# Side-chain replacements in a nanobody against an Imm11 family protein

The target was an Imm11 family protein from Flavobacteriales, and the binder was a nanobody (VHH).

Target sequence: MKYYFLKHIINEGDIYIPFEYGDSITLLRDNKDSKLKKIPFVGKKETDYYAVTGHVISNHFKTFLELNTIPNIEFIPITFENKKKEELKAYAIKFTTTEDCIDPEKSDVVILLDTIREINKISFKKDFNMKFFLIKGYDYEIVVDNDMKEAMEKSNLKGISFTVIDENYKF

Starting nanobody: QVQLQESGGGLVQPGGSLRLSCAASGDISSYYDLGWYRQSPGKQRELVATITRRGIIYHVYSVKGRFTISRENAKNAWYLQMNSLKPEDTGVYYCHAVDSDGDFSWGQGTQVTVSS

The site centred on a target loop bearing Y16, P18, F19, E20 and Y21, flanked by I10, E12 and K83, with a further patch around Y138 and F171. Numbering is sequential along each chain and follows no antibody scheme.

All structures and effects on binding were computed, and none was measured in an experiment. Each variant was built from the best design so far and compared with it.

## CDR2 and CDR3 around target F19 and K83

T52L sharply lowered predicted affinity. In CDR2, binder T52 had rested against target F19 and E20, whereas the leucine variant could not be placed reliably on the target. The longer side chain may have been too large for that space.

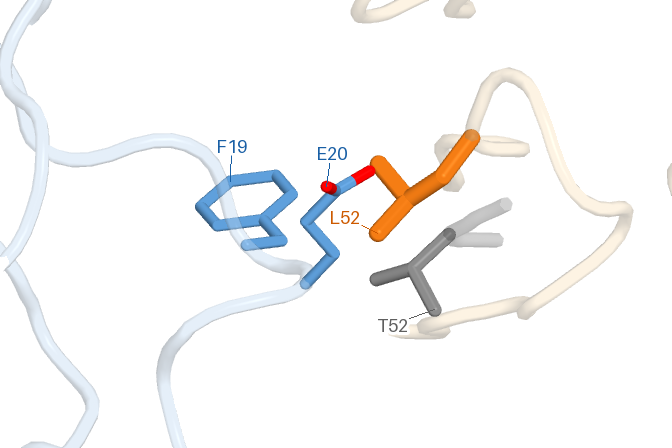
T52L beside target F19 and E20, with the old side chain gray, the new one orange and target residues blue. The close-ups each come from a single predicted structure, whose polar contacts are dashed; the text counts only contacts that most of the models share.

Y58R+S100N+D101L underperformed badly in silico. Binder Y58 had touched target F19 and Y140, while the S100 backbone and D101 carboxylate had engaged target K83. No dependable complex emerged. Losing either the aromatic ring or the salt bridge could have mattered, but the replacements were not separated.

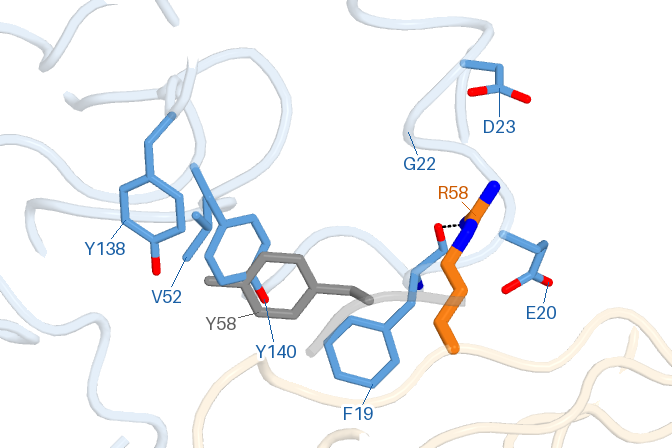
Y58R among target F19, E20, Y138 and Y140.

S30D+F104G was predicted to bind far more weakly. Binder S30 in CDR1 had made no lasting contact, while F104 in CDR3 had covered target I10, E12 and Y16. Glycine removes that cover and loosens the backbone, a plausible cost, although the new pose was uncertain and the added aspartate may also have contributed.

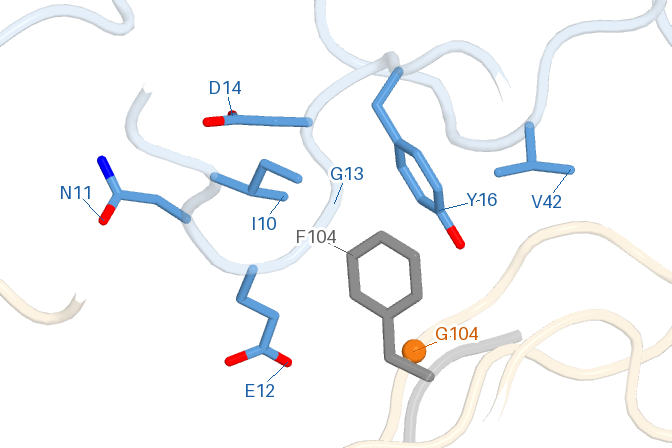
F104G near target I10, E12 and Y16.

T52V+R54L was expected to reduce affinity. Valine kept the threonine's packing against target F19 and E20. Binder R54 had held target E20 through packing, a salt bridge and a hydrogen bond to its backbone, but leucine found no stable partner. Binder Y61 also left target F171. The contacts pointed toward the lost arginine without isolating its effect.

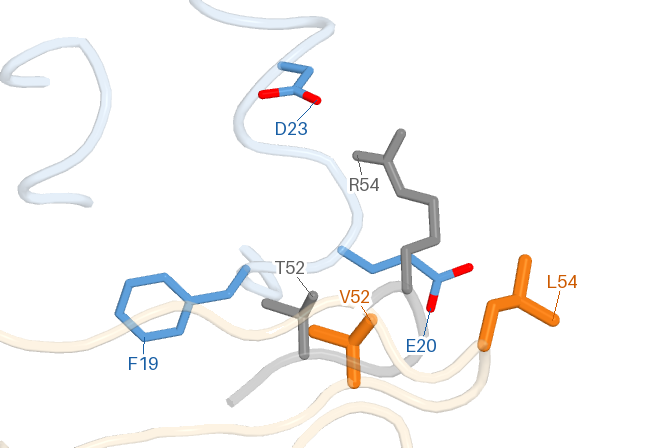
T52V+R54L with target F19, E20 and D23.

## CDR1 and its neighbours along the target loop

Y32M greatly raised predicted affinity and was carried forward. In CDR1, tyrosine had lain against target P18 and Y21, whereas methionine met P18 and V42. The pose shifted, bringing binder I56 onto target E20 and binder F104 onto target N11. Binder R53 lost its salt bridge to target E20, and binder D103 approached the like-charged target E12. A flexible side chain may have let the nanobody settle better, though these mixed changes did not explain the size of the gain.

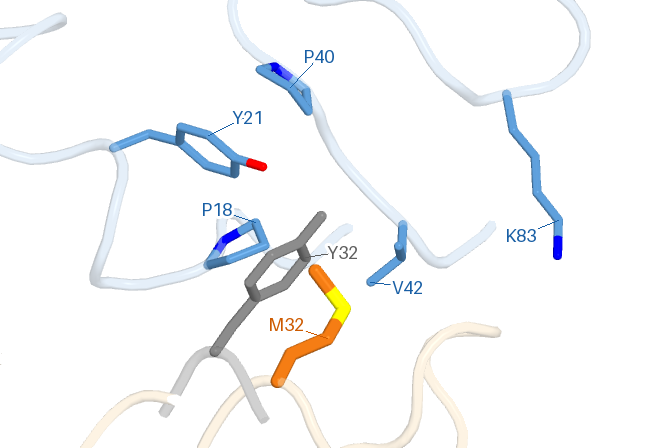
Y32M among target P18, Y21 and V42.

With T52I+Y58I, predicted affinity fell steeply. Both original CDR2 residues had touched target F19, with T52 also meeting target E20, and the variant had no trustworthy pose. Crowding at position 52 would fit the earlier leucine result, but removal of the tyrosine ring was another possible cause.

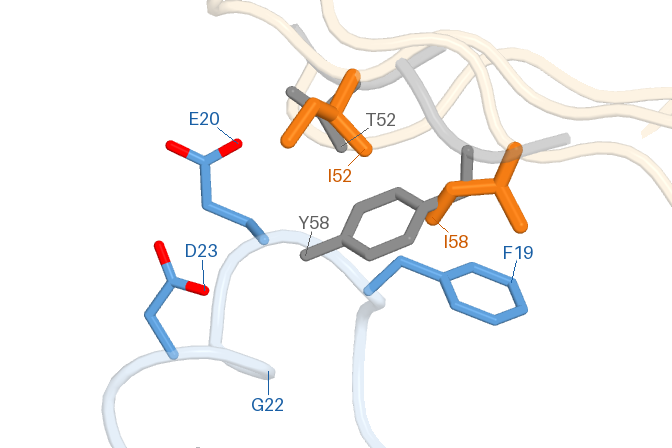
T52I+Y58I beside target F19, E20, G22 and D23.

D33S+F104Y underperformed by a wide margin in silico. Binder D33 had hydrogen-bonded to target Y16 and the F19 backbone, and binder F104 had contacted target I10, N11, E12 and Y16. The variant's placement was unresolved. Serine may have been a poor substitute for the carboxylate, or the tyrosine hydroxyl may have been hard to accommodate.

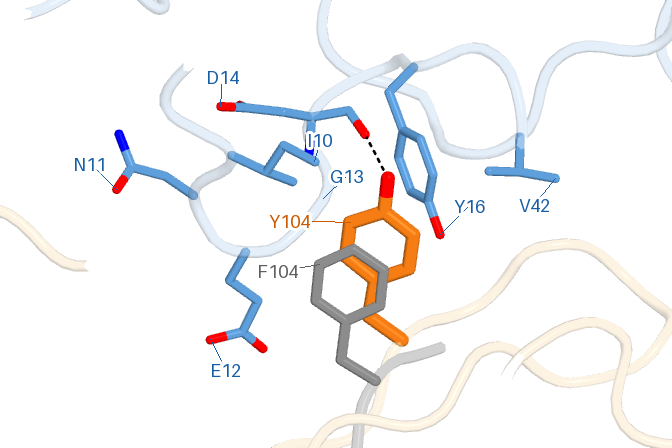
F104Y near target I10, N11, E12 and Y16.

## CDR3 against target Y16, V42 and K83

G102W+F104L was predicted to bind more tightly, and both replacements joined Y32M in the best design so far. Binder G102 had only grazed target V42 and G43, while tryptophan spread over P40, V42, N82 and K83. Leucine at binder position 104 kept only target Y16.

Elsewhere, binder D33 gained packing with target P18 and a hydrogen bond to the E20 backbone, binder Y37 reached target I10, and binder D103 moved away from target E12. Binder M32 and I56 lost their respective contacts with target V42 and E20. The indole probably buried underused surface, but the gain belonged to the pair.

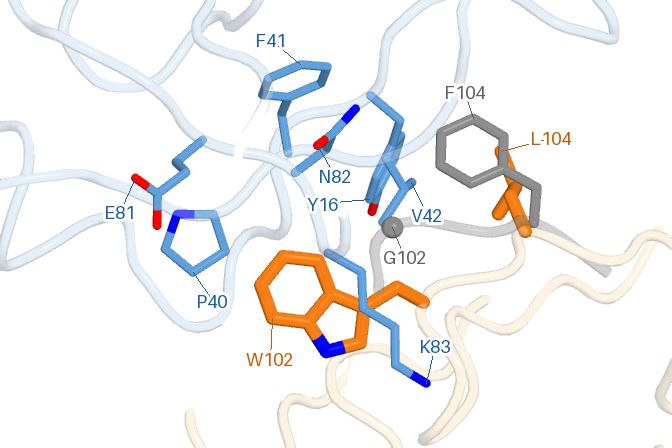
G102W+F104L, with the old binder laid onto the new pose, near target Y16, P40, V42, N82 and K83.

S100D+L104F lowered predicted affinity. Aspartate turned a glancing contact with target K83 into packing and a salt bridge, and phenylalanine touched target D14 as well as Y16. Binder Y58 and Y61 also gained contacts. These additions did not account for the decline.

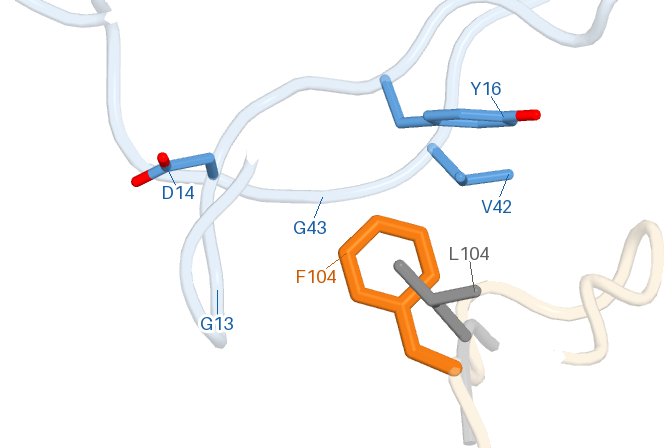
L104F beside target D14, Y16 and V42.

## CDR1 and CDR2 at target Y16 to Y21

D33N was expected to reduce affinity severely. Aspartate had nestled against target Y16, P18 and F19, hydrogen-bonding to Y16 and to the backbone of F19 and E20. Asparagine retained only the Y16 bond and P18 packing. Binder T52, R53 and R54 also lost hydrogen bonds to target E20, although binder W106 gained contact with target E12.

Because the two side chains are nearly the same size, chemistry was the likely cause. A carboxylate can accept hydrogen bonds from backbone NH groups through both oxygens, whereas an amide replaces one oxygen with a donor.

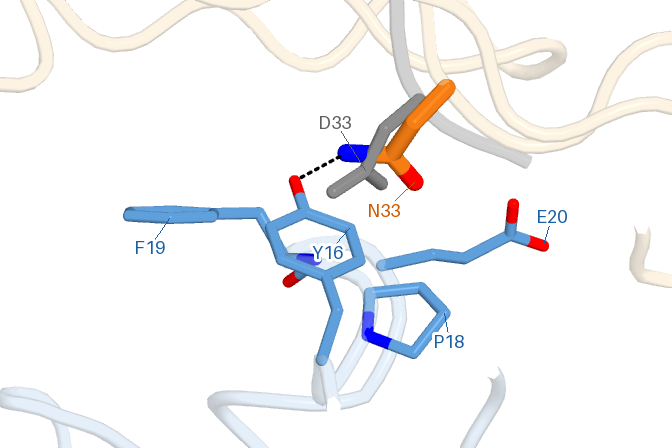
D33N against target Y16, P18, F19 and E20.

D33E+Y58M was predicted to bind much more weakly. Glutamate preserved the bonds to target Y16 and F19 but lost P18 and the E20 backbone. Methionine touched target Y140 in place of F19. Binder M32 also left target P18, and binder R54 lost bonds to target E20 and D23. The longer acid may have fitted the loop poorly despite its charge, though Y58M could have shared the cost.

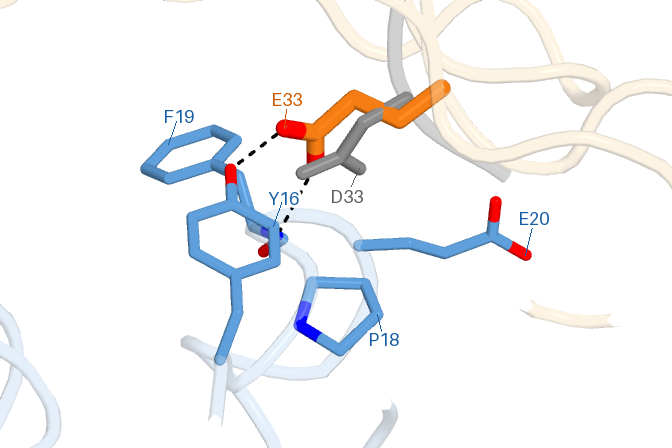
D33E with target Y16, P18, F19 and E20.

T52V left predicted affinity essentially unchanged and was not kept. Valine still sat against target F19 and E20, while the hydrogen bonds to E20 from the threonine and the binder R54 backbone disappeared. Compact shape therefore seemed more important here than the hydroxyl. This also made R54L the likelier liability in T52V+R54L, although that variant had a different background.

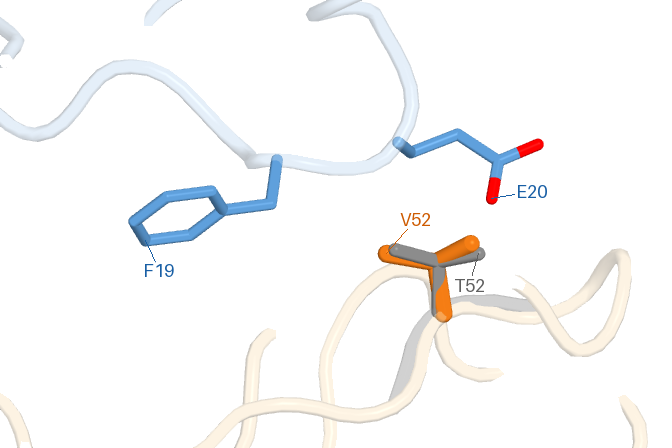
T52V beside target F19 and E20.

For D33K+R54T, predicted affinity dropped drastically. Binder D33 had bonded to target Y16 and the loop backbone, and binder R54 had formed salt bridges with target E20 and D23. No credible pose remained. Lysine cannot accept those backbone hydrogen bonds and threonine cannot pair charges, so either replacement could have been damaging.

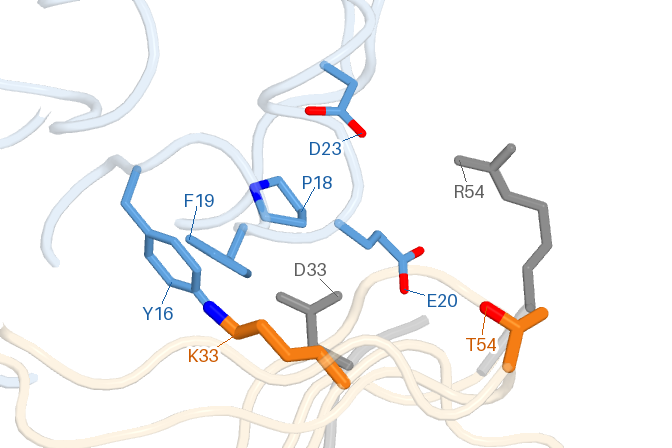
D33K+R54T among target Y16, P18, F19, E20 and D23.

M32D+T50N performed about the same in silico and was not carried forward. Binder position 32 traded target P18 for packing against E20 and Y21 and a hydrogen bond to Y21. Asparagine at position 50 kept the threonine's contact with target F19. The salt bridge to target K83 passed from binder D101 to D103, and binder Y61 and K64 gained contacts. These exchanges may have roughly cancelled.

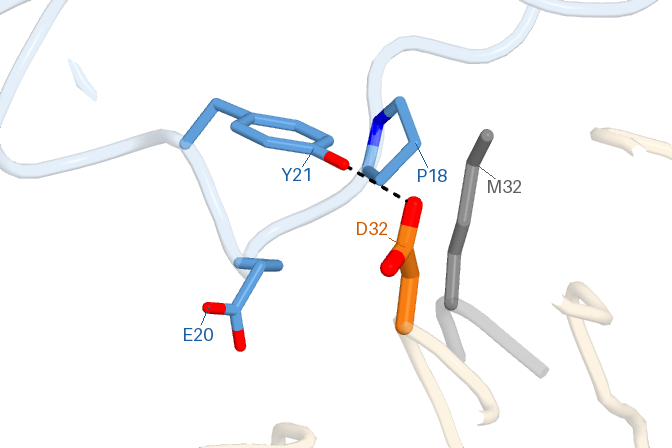
M32D near target P18, E20 and Y21.

## The CDRs around target Y16, F19 and E20

M32H+T52V+H96L outperformed the best design so far in silico, and all three replacements were kept. Binder position 32 left target P18 to rest against E20 and hydrogen-bond to it. Valine maintained packing with target F19 and E20, and leucine in CDR3 met target Y16 as histidine had.

Binder K86 and D101 gained hydrogen bonds to target F171 and K83, respectively. Binder R53 and R54 lost their backbone bonds to target E20, R54 stopped packing there, and that acid now lay close to the like-charged binder D33. Since T52V alone had been neutral, the benefit plausibly came from the new histidine bond, a more hydrophobic partner for target Y16, or both.

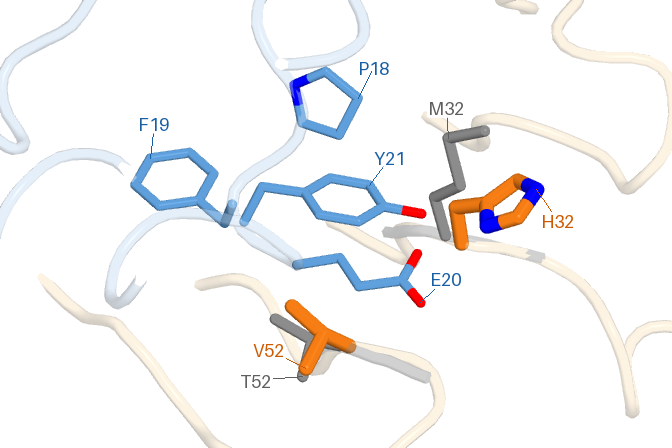
M32H+T52V with target P18, F19, E20 and Y21.

L104F was expected to reduce affinity. Phenylalanine kept the leucine's contacts with target Y16 and V42 and added I10, so lost packing was no explanation. Together with S100D+L104F, this suggested that the smaller aliphatic side chain fitted better in designs carrying W102.

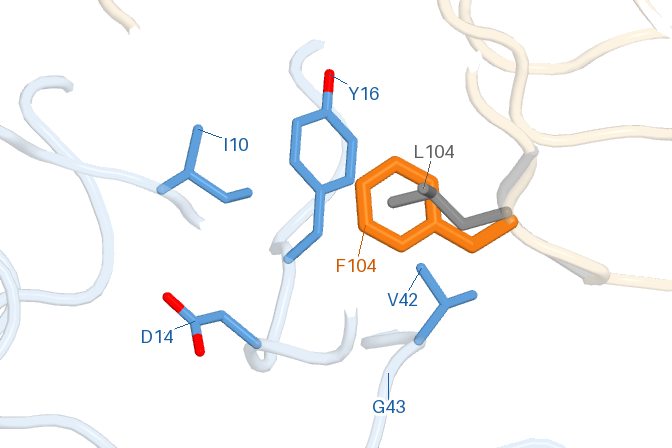
L104F among target I10, Y16 and V42.

R53Y+Y58W+D103S was predicted to bind far more weakly. Tyrosine still touched target E20 but could not keep the arginine's salt bridge. Tryptophan stayed on target F19 without the hydrogen bond to its backbone, and serine only brushed target K83, where aspartate had paired charges. Binder Y61 and W102 lost packing with target Y138 and K83, respectively, while binder R66 gained a bond to target F171. The polar losses probably added up, but no single replacement could be blamed.

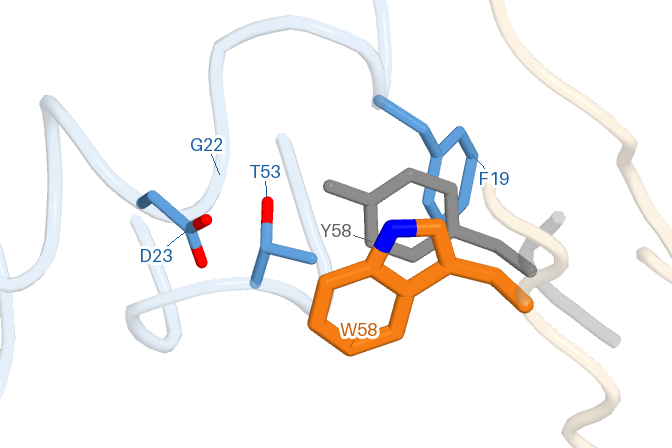
Y58W beside target F19, G22, D23 and T53.

## The whole interface

The overall best design carried Y32H+T52V+H96L+G102W+F104L relative to the start. It was predicted to bind far more tightly than the starting nanobody, with a confidently modelled interface.

Final nanobody: QVQLQESGGGLVQPGGSLRLSCAASGDISSYHDLGWYRQSPGKQRELVATIVRRGIIYHVYSVKGRFTISRENAKNAWYLQMNSLKPEDTGVYYCLAVDSDWDLSWGQGTQVTVSS

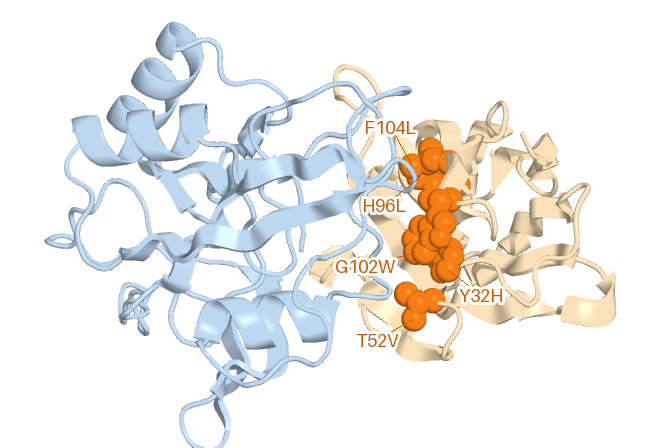
The whole final complex, with the target pale blue, the binder pale orange and side chains that differ from the start as orange spheres.

The predictions favored aspartate at binder position 33, bonded to target Y16 and the backbone of F19 and E20. Around target F19, they favored a compact threonine or valine at binder position 52, alongside L47, T50 and Y58. Arginine in CDR2 complemented target E20, with R53 supplying the final salt bridge. Binder position 32 did better with methionine than tyrosine and accepted histidine or aspartate in combinations.

In CDR3, the favored arrangement put W102 over target P40, V42 and K83, leucines at 96 and 104 against target Y16, and an acid near target K83. W102 and L96 were tested only alongside other replacements. Framework residues, including Y61, covered the patch at target Y138 and F171.

Single replacements argued against asparagine at binder position 33, leucine at 52 and a return to phenylalanine at 104. Combined replacements also cautioned against other residues at 33 and against removing Y58 or the CDR2 arginines. Additional contacts alone did not ensure higher predicted affinity.